Mutations in a minibinder against Enterococcus deoxyribose-phosphate aldolase

The target was deoxyribose-phosphate aldolase from Enterococcus.

Target sequence: MELELQRLSIMLIDPSFTDQQFTEEILFLKDFPVRSIFVLPYNVARAKQLLAGTMIQVSSFADYPLGSGTLAKKAFETGQLYRDGASNVFVTMPSEQLAMYGNQSYQALEQLSFGRKALGFFFDSGHLTDNQKQLLTMDLAELRVSAISLGVNLTMEQAIYDMSIFRTTRNKRMTFQVNVKAPTLLEIELLFQAGASYIGISNGREILPLISKWN

Starting binder sequence: SREEERRALLRWADRHLQFAQKNFEILQAAADSGDPDELENAFFTFEDVQWIVDFSGFLVRLAAKL

Structure prediction before any mutation:
């Protein structure tokens, strides 16, 4: 089983990290050719600076974690994150709002990406019933956004189950990043088999060396 | 442990199979209703259900290798 590091993102979003701990972690991670490192908004500029000279993208979330802010709040933070050096911004949307307001919000925010920087949505599905997940899967077919980042530190059972449902969407351009804490190598492969495009991993320090030895 | 991994895979396969069974029954009832809107408005197609069944089988086969 061969794993591509380009399909992995590292979730470095613990607000309890000191500046020193954050810097040390980025410097460790920069030697692994992962797709992206996700950081909290206030760390974007610093991450971009520390990752200079690498191909590793900096990603972040706007209006994290609740997504309850106004569209103007989402727009201001999204624009600032791009100016600070983010390549990808995932705007937090309550999953219940995607069906009614997702395209309206996307239309309003798209111009802030300057046409080519990636804009996606982040939401959590852990509180949804199976019926609500099925409804959301149908509604994903109509979304203009093409990238979803799903959950934070999902259990493996929830991540595989929810991904196996959401992957049935008729929107074949949609990519899903499923975010888990500390998967095994087998569990990483299972998430890809369930339909994940990318996997966000919170404990990259432990797993990345193992993947490199294996590859 | 390998035994914990095997049991997890079988539990996940069972959950997927139960979900597929529920949706198959919904689709079958919609097809039998005589109302074409019920089938067209179903959340999943029979093909979606088939994929989930196949994925459940994949999890079982993986568990058997552990």
């Amino acid at each position: 089983m061969e794993l591509e590091l380009q399909r992995l993102s590292i979730m470095l979003i613990d607000p309890s990290f000191t500046d020193q701990q954050f810097t040390e972690e980025i410097l460790f991670l920069k030697d692994f050719p992962v797709r992206s490192i996700f950081v909290l908004p206030y760390n974007v500029a610093r991450a971009k600076q520390l990752l200079a000279g690498t191909m590793i993208q900096v990603s972040s979330f706007a209006d994290y974690p609740l997504g309850s802010g106004t569209l103007a709040k989402k727009a201001f933070e999204t624009g600032q994150l791009y100016r600070d050096g983010a390549s990808n911004v995932f705007v937090t949307m309550p999953s219940e709002q995607l069906a009614m307001y997702g395209n309206q919000s996307y239309q309003a925010l798209e111009q802030l990406s300057f046409g080519r920087k990636a804009l996606g949505f982040f939401f959590d599905s852990g509180h949804l019933t199976d019926n609500q997940k099925q409804l959301l899967t149908m509604d994903l077919a109509e979304l203009r956004v093409s990238a979803i980042s799903l959950g934070v530190n999902l259990t493996m059972e929830q991540a595989i189950y929810d991904m196996s449902i959401f992957r049935t969407t008729r929107n074949k351009r949609m990519t899903f990043q499923v975010n888990v804490k500390a998967p095994t190598l087998l569990e990483i492969e299972l998430l890809f088999q369930a339909g994940a495009s990318y996997i966000g991993i919170s404990n990259g320090r432990e797993i990345l060396p193992l993947i490199s030895k294996w590859n | 442990s390998r035994e914990e991994e095997r049991r997890a895979l079988l539990r996940w396969a069972d959950r997927h199979l139960q979900f597929a069974q529920k949706n198959f029954e919904i689709l079958q009832a919609a097809a039998d209703s005589g109302d074409p809107d019920e089938l067209e408005n179903a959340f999943f197609t029979f093909e979606d259900v088939q994929w989930i069944v196949d994925f459940s089988g994949f999890l079982v086969r993986l568990a058997a290798k552990l």

All structures and effects on binding were computed rather than measured, and may be mistaken.

1. The mutant carrying p.Phe19Val and p.Trp51His was predicted to bind far worse than the starting design, which remained the running best. Binder Phe19 had lain against target Asp130, Gln134, Tyr161 and Ile165, whereas valine reached only Tyr161. Binder Trp51 had covered target Ser164, Arg167 and Ala194, whereas histidine made no lasting contact. Both sites probably benefited from a broad aromatic surface, though their contributions could not be separated.

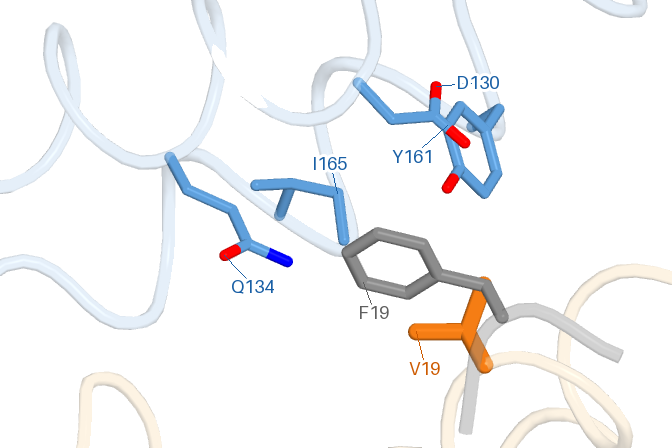
The p.Phe19Val site, with the old side chain in gray, the new in orange, and target Asp130, Gln134, Tyr161 and Ile165 in blue. These views use one predicted model apiece and draw its polar contacts as dashes; the description keeps to bonds found in a majority of the models.

2. Together, p.Trp12Asn and p.Asp48Arg were predicted to impair binding and were not kept. Binder Trp12 had rested on target Met156, Glu157 and Ile160; asparagine offered only a hydrogen bond to the Glu157 backbone. Binder Arg48 touched and hydrogen-bonded to target Thr168, but lacked aspartate's salt bridge to target Arg170. Among other shifts, binder Arg15 switched its salt bridge from target Glu157 to Asp130. Lost packing, reversed charge or both could have been responsible.

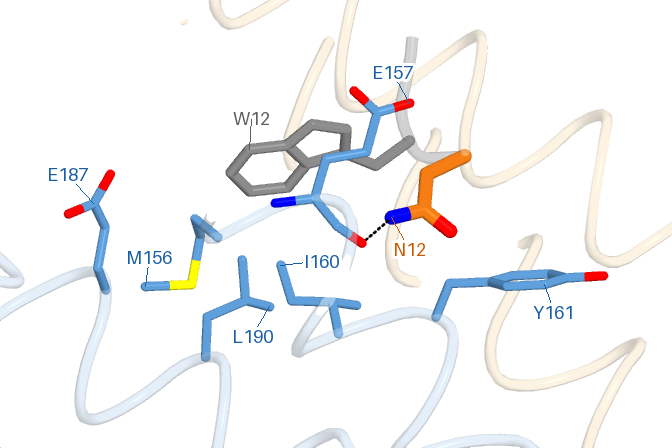
The p.Trp12Asn site, with target residues including Met156, Glu157 and Ile160.

3. The p.Phe58Ser mutant was expected to be a stronger binder and became the running best. Phenylalanine had leaned on target Leu190 and Gln193, while serine merely grazed Gln193, and binder Phe55 lost touch with target Ile160. These losses did not explain the predicted gain.

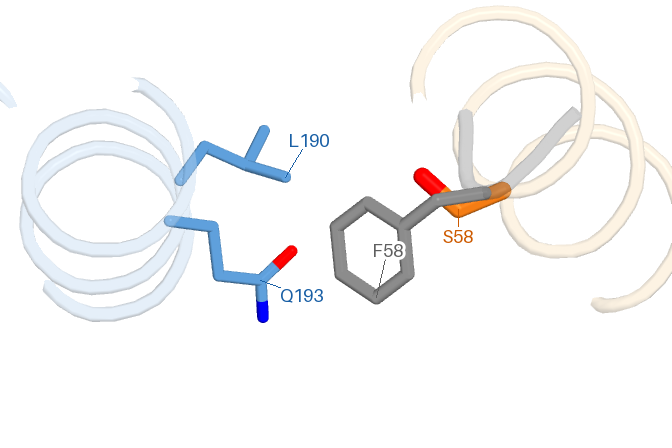
The p.Phe58Ser mutation beside target Leu190 and Gln193.

4. The p.Asp48Leu mutation was computed to be highly unfavorable and was dropped. In the running best, binder Asp48 sat against target Thr168; with leucine, the binder could not be placed reliably. A hydrophobic side chain may have been ill suited to the polar surroundings of target Thr168 and Arg170.

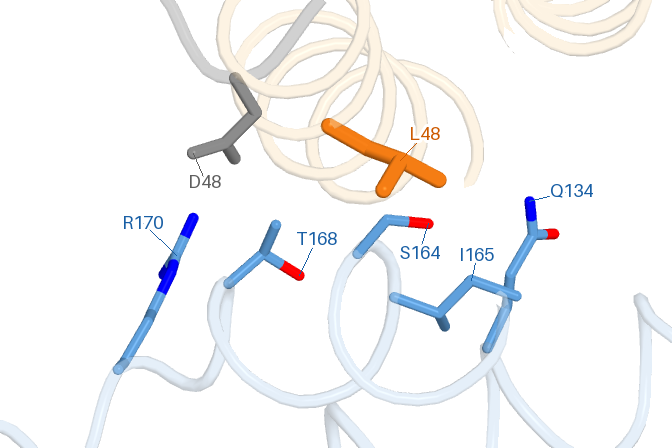
The p.Asp48Leu site, with target residues including Thr168 and Arg170.

5. With p.Phe19Lys, the design was predicted to bind much worse, so phenylalanine stayed. No dependable model of the complex emerged. A flexible, charged lysine was probably a poor substitute for a ring lying against target Tyr161 and Ile165, even with target Asp130 nearby. The earlier valine mutant was consistent with this preference for a large nonpolar face.

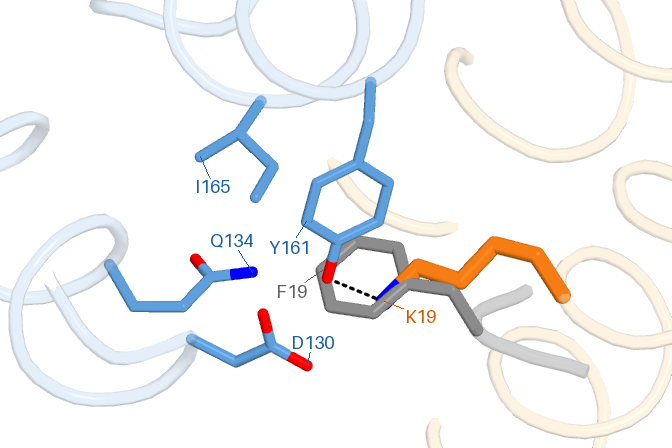
The p.Phe19Lys mutation among target Asp130, Gln134, Tyr161 and Ile165.

6. Combining p.Phe44Val with p.Phe55His was predicted to be very harmful, and neither was retained. Binder Phe44 had contacted target Gln134, Ile165 and Thr168, while binder Phe55 had met target Gln193 and Ala194. The mutant's placement was uncertain, leaving its contacts unknown. Shrinking one side chain and making the other more polar plausibly weakened the packing at either site or both.

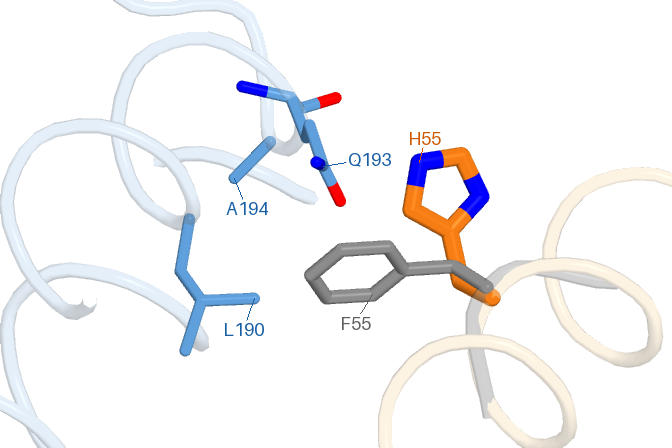
The p.Phe55His site, with the mutant overlaid on the earlier design's pose, near target Leu190, Gln193 and Ala194.

7. The mutant with p.His16Asn and p.Leu62Phe was expected to be a far weaker binder and was set aside. Binder His16 had nestled against target Ile160 and Tyr161 while hydrogen-bonding to Ser164, and binder Leu62 had touched target Leu186 and Leu190. No trustworthy bound arrangement was found. Asparagine may have lacked histidine's reach and flat ring, or phenylalanine may have crowded the target's leucines.

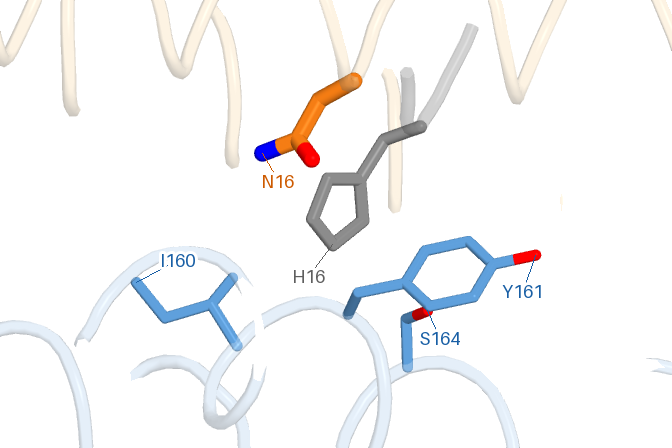
The p.His16Asn mutation beside target Ile160, Tyr161 and Ser164.

8. The p.Asn41Asp mutation was predicted to be harmless, but offered no advantage and was not adopted. Asparagine had only brushed target Met138, and aspartate had no persistent partner, although binder Phe55 regained target Ile160. The position was apparently too peripheral for the added charge to matter.

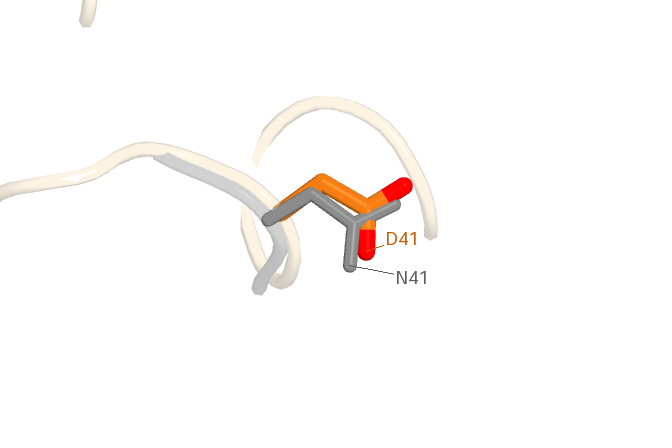
The p.Asn41Asp site, with no target residue close enough to draw.

9. The pair p.Phe43Pro and p.Leu62Ile was predicted to improve binding and joined Ser58 in the running best. In a binder loop, Phe43 had contacted target Gln134, Leu135 and Met138; proline here kept only Gln134. Binder Ile62 retained target Leu186 but not Leu190, and binder Phe55 recovered target Ile160. Proline restricts the backbone and may have steadied the loop, though this comparison alone could not assign credit.

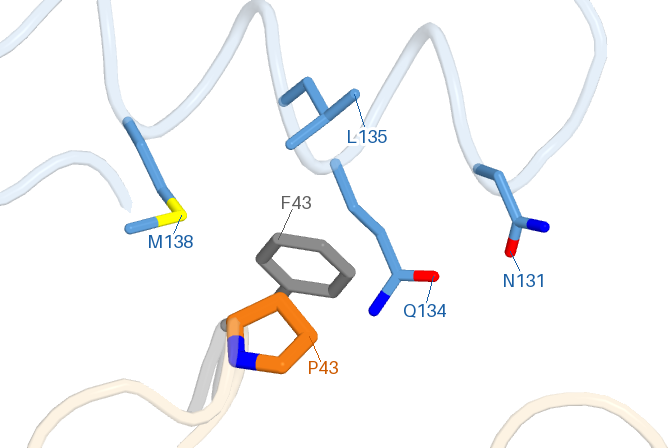
The p.Phe43Pro mutation near target Asn131, Gln134, Leu135 and Met138.

10. Introducing p.Asn23Arg was predicted to impair binding severely, and the running best stood. Binder Asn23 had hydrogen-bonded to target Gln134, which arginine scarcely reached. Binder Phe19 also lost target Asp130 and Gln134, and binder Phe44 lost target Ile165. The longer side chain seemed to disturb neighboring aromatic packing as well as forfeiting the bond.

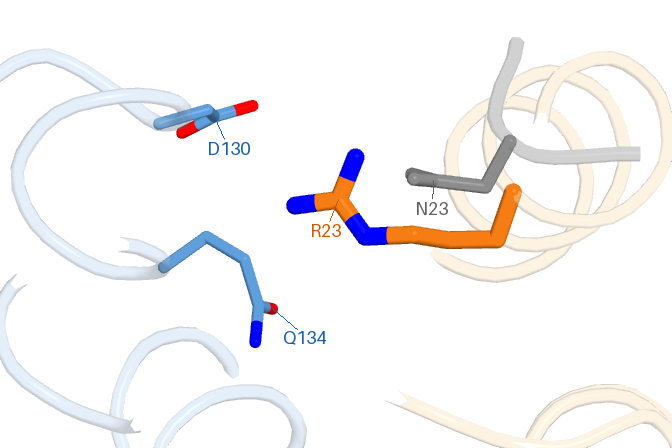
The p.Asn23Arg mutation beside target Asp130 and Gln134.

11. The reversion p.Ile62Leu was computed to be neutral, so isoleucine remained. Leucine touched both target Leu186 and Leu190, where isoleucine had touched only the former. Either aliphatic side chain therefore appeared adequate, which pointed to Pro43 as the likelier source of the predicted gain in mutant 9.

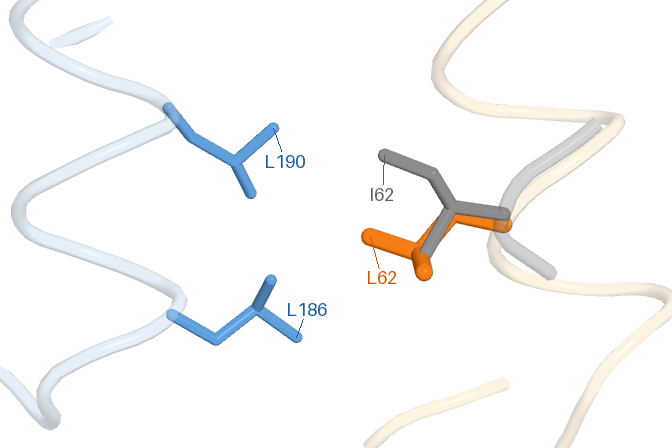
The p.Ile62Leu mutation facing target Leu186 and Leu190.

12. The p.Glu5Met mutant was predicted to bind about as well as the running best and did not replace it. Glutamate had made no sustained target contact. Methionine reached target Leu186, but binder Leu59 parted from target Leu190, so the hydrophobic gain and loss may have offset each other.

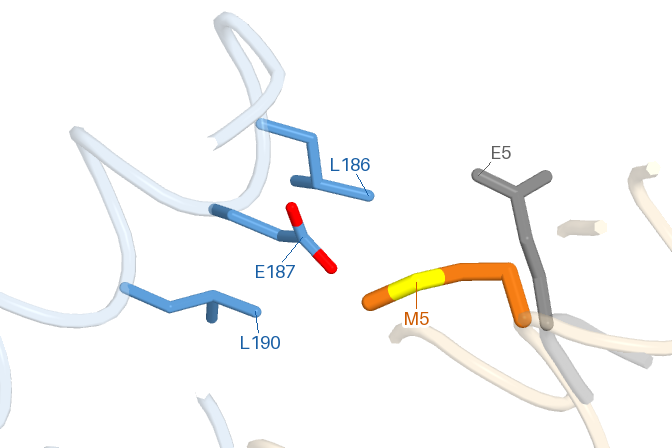
The p.Glu5Met mutation near target Leu186, Glu187 and Leu190.

13. Pairing p.Asp35Asn with p.Glu38Asp was predicted to be neither helpful nor harmful, and the pair was not carried forward. Neither binder position engaged the target consistently, before or after. Binder Ile62 lost its contact with target Leu186, apparently at little cost.

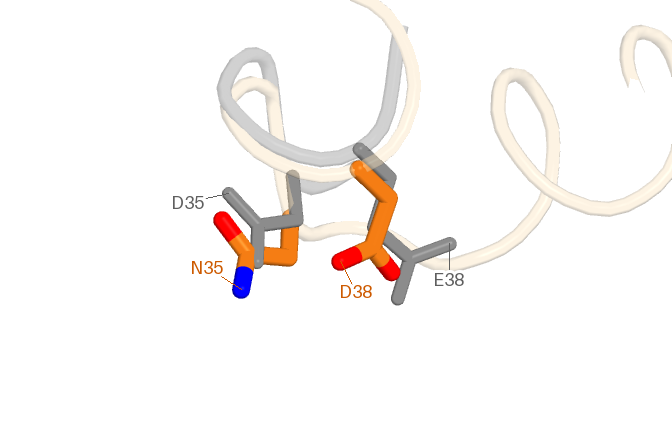
The p.Asp35Asn and p.Glu38Asp sites, with no target residue close enough to draw.

14. The combination of p.Ala42Gln and p.Ile52Phe was computed to be favorable and became the running best. Neither original residue had held a stable target contact. Binder Gln42 now formed a backbone hydrogen bond with target Arg170, and binder Phe52 settled against target Ser164 and Ile165. The ring may have filled space beyond isoleucine's reach, but neither mutation was tested alone.

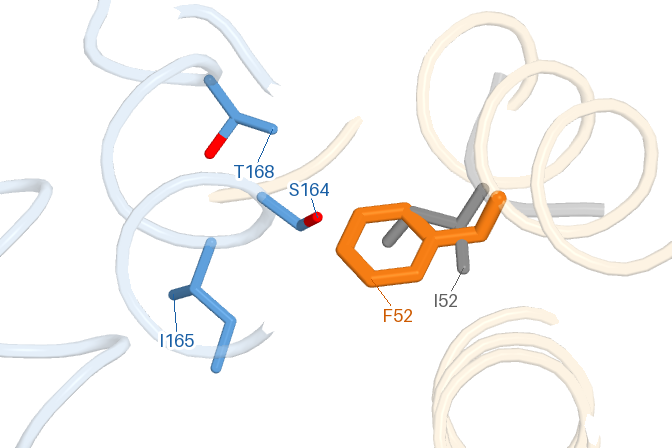
The p.Ile52Phe mutation beside target Ser164, Ile165 and Thr168.

15. The mutant bearing p.Asn23Tyr and p.Pro43Leu was expected to be a much weaker binder and was discarded. Tyrosine preserved a hydrogen bond to target Gln134. Binder Pro43 had by then contacted target Gln134 and Met138, and leucine added Thr137. However, binder Phe19 lost target Gln134 and binder Phe44 lost target Ile165, as with Arg23 earlier. Bulk at position 23 was thus a plausible cause, although losing proline's rigidity could also have mattered.

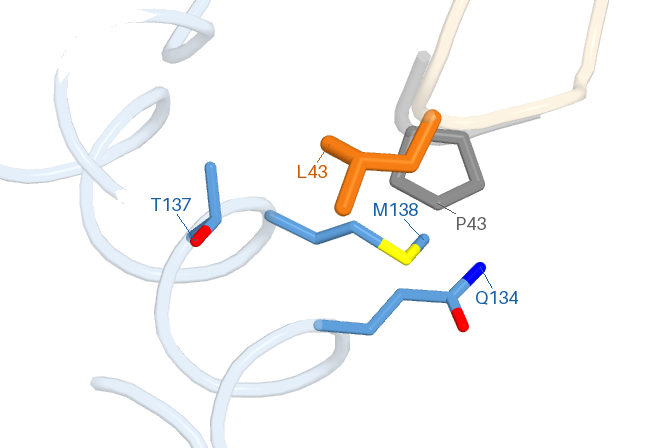
The p.Pro43Leu mutation near target Gln134, Thr137 and Met138.

The overall best was mutant 14, which carried p.Ala42Gln, p.Phe43Pro, p.Ile52Phe, p.Phe58Ser and p.Leu62Ile. It was predicted to bind far better than the starting design, and its interface was modelled with confidence.

Final binder sequence: SREEERRALLRWADRHLQFAQKNFEILQAAADSGDPDELENQPFTFEDVQWFVDFSGSLVRIAAKL

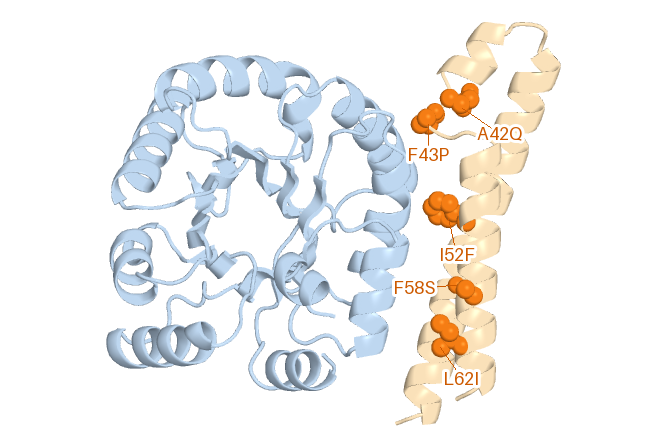
The whole final complex, with the target in pale blue, the binder in pale orange, and side chains differing from the start as orange spheres.

The predictions favored a binder that laid aromatic side chains across the target's helices. Binder Phe19, against target Tyr161 and Ile165, had the most direct support; Trp12, His16, Phe44, Trp51, Phe52 and Phe55 were supported only by paired mutations. Compact polar residues were preferred beside these rings: binder Asn23 at target Gln134, and binder Asp48 at target Thr168. Binder Arg11 and Arg15 formed salt bridges with target Glu157 but were never varied.

The predictions also favored serine at binder position 58, proline at 43, glutamine at 42 in company with Phe52, and either leucine or isoleucine at 62. They argued against shrinking the central rings, placing lysine at 19, enlarging residue 23, or putting leucine, and possibly arginine, at 48. Extra contacts alone did not reliably improve predicted binding.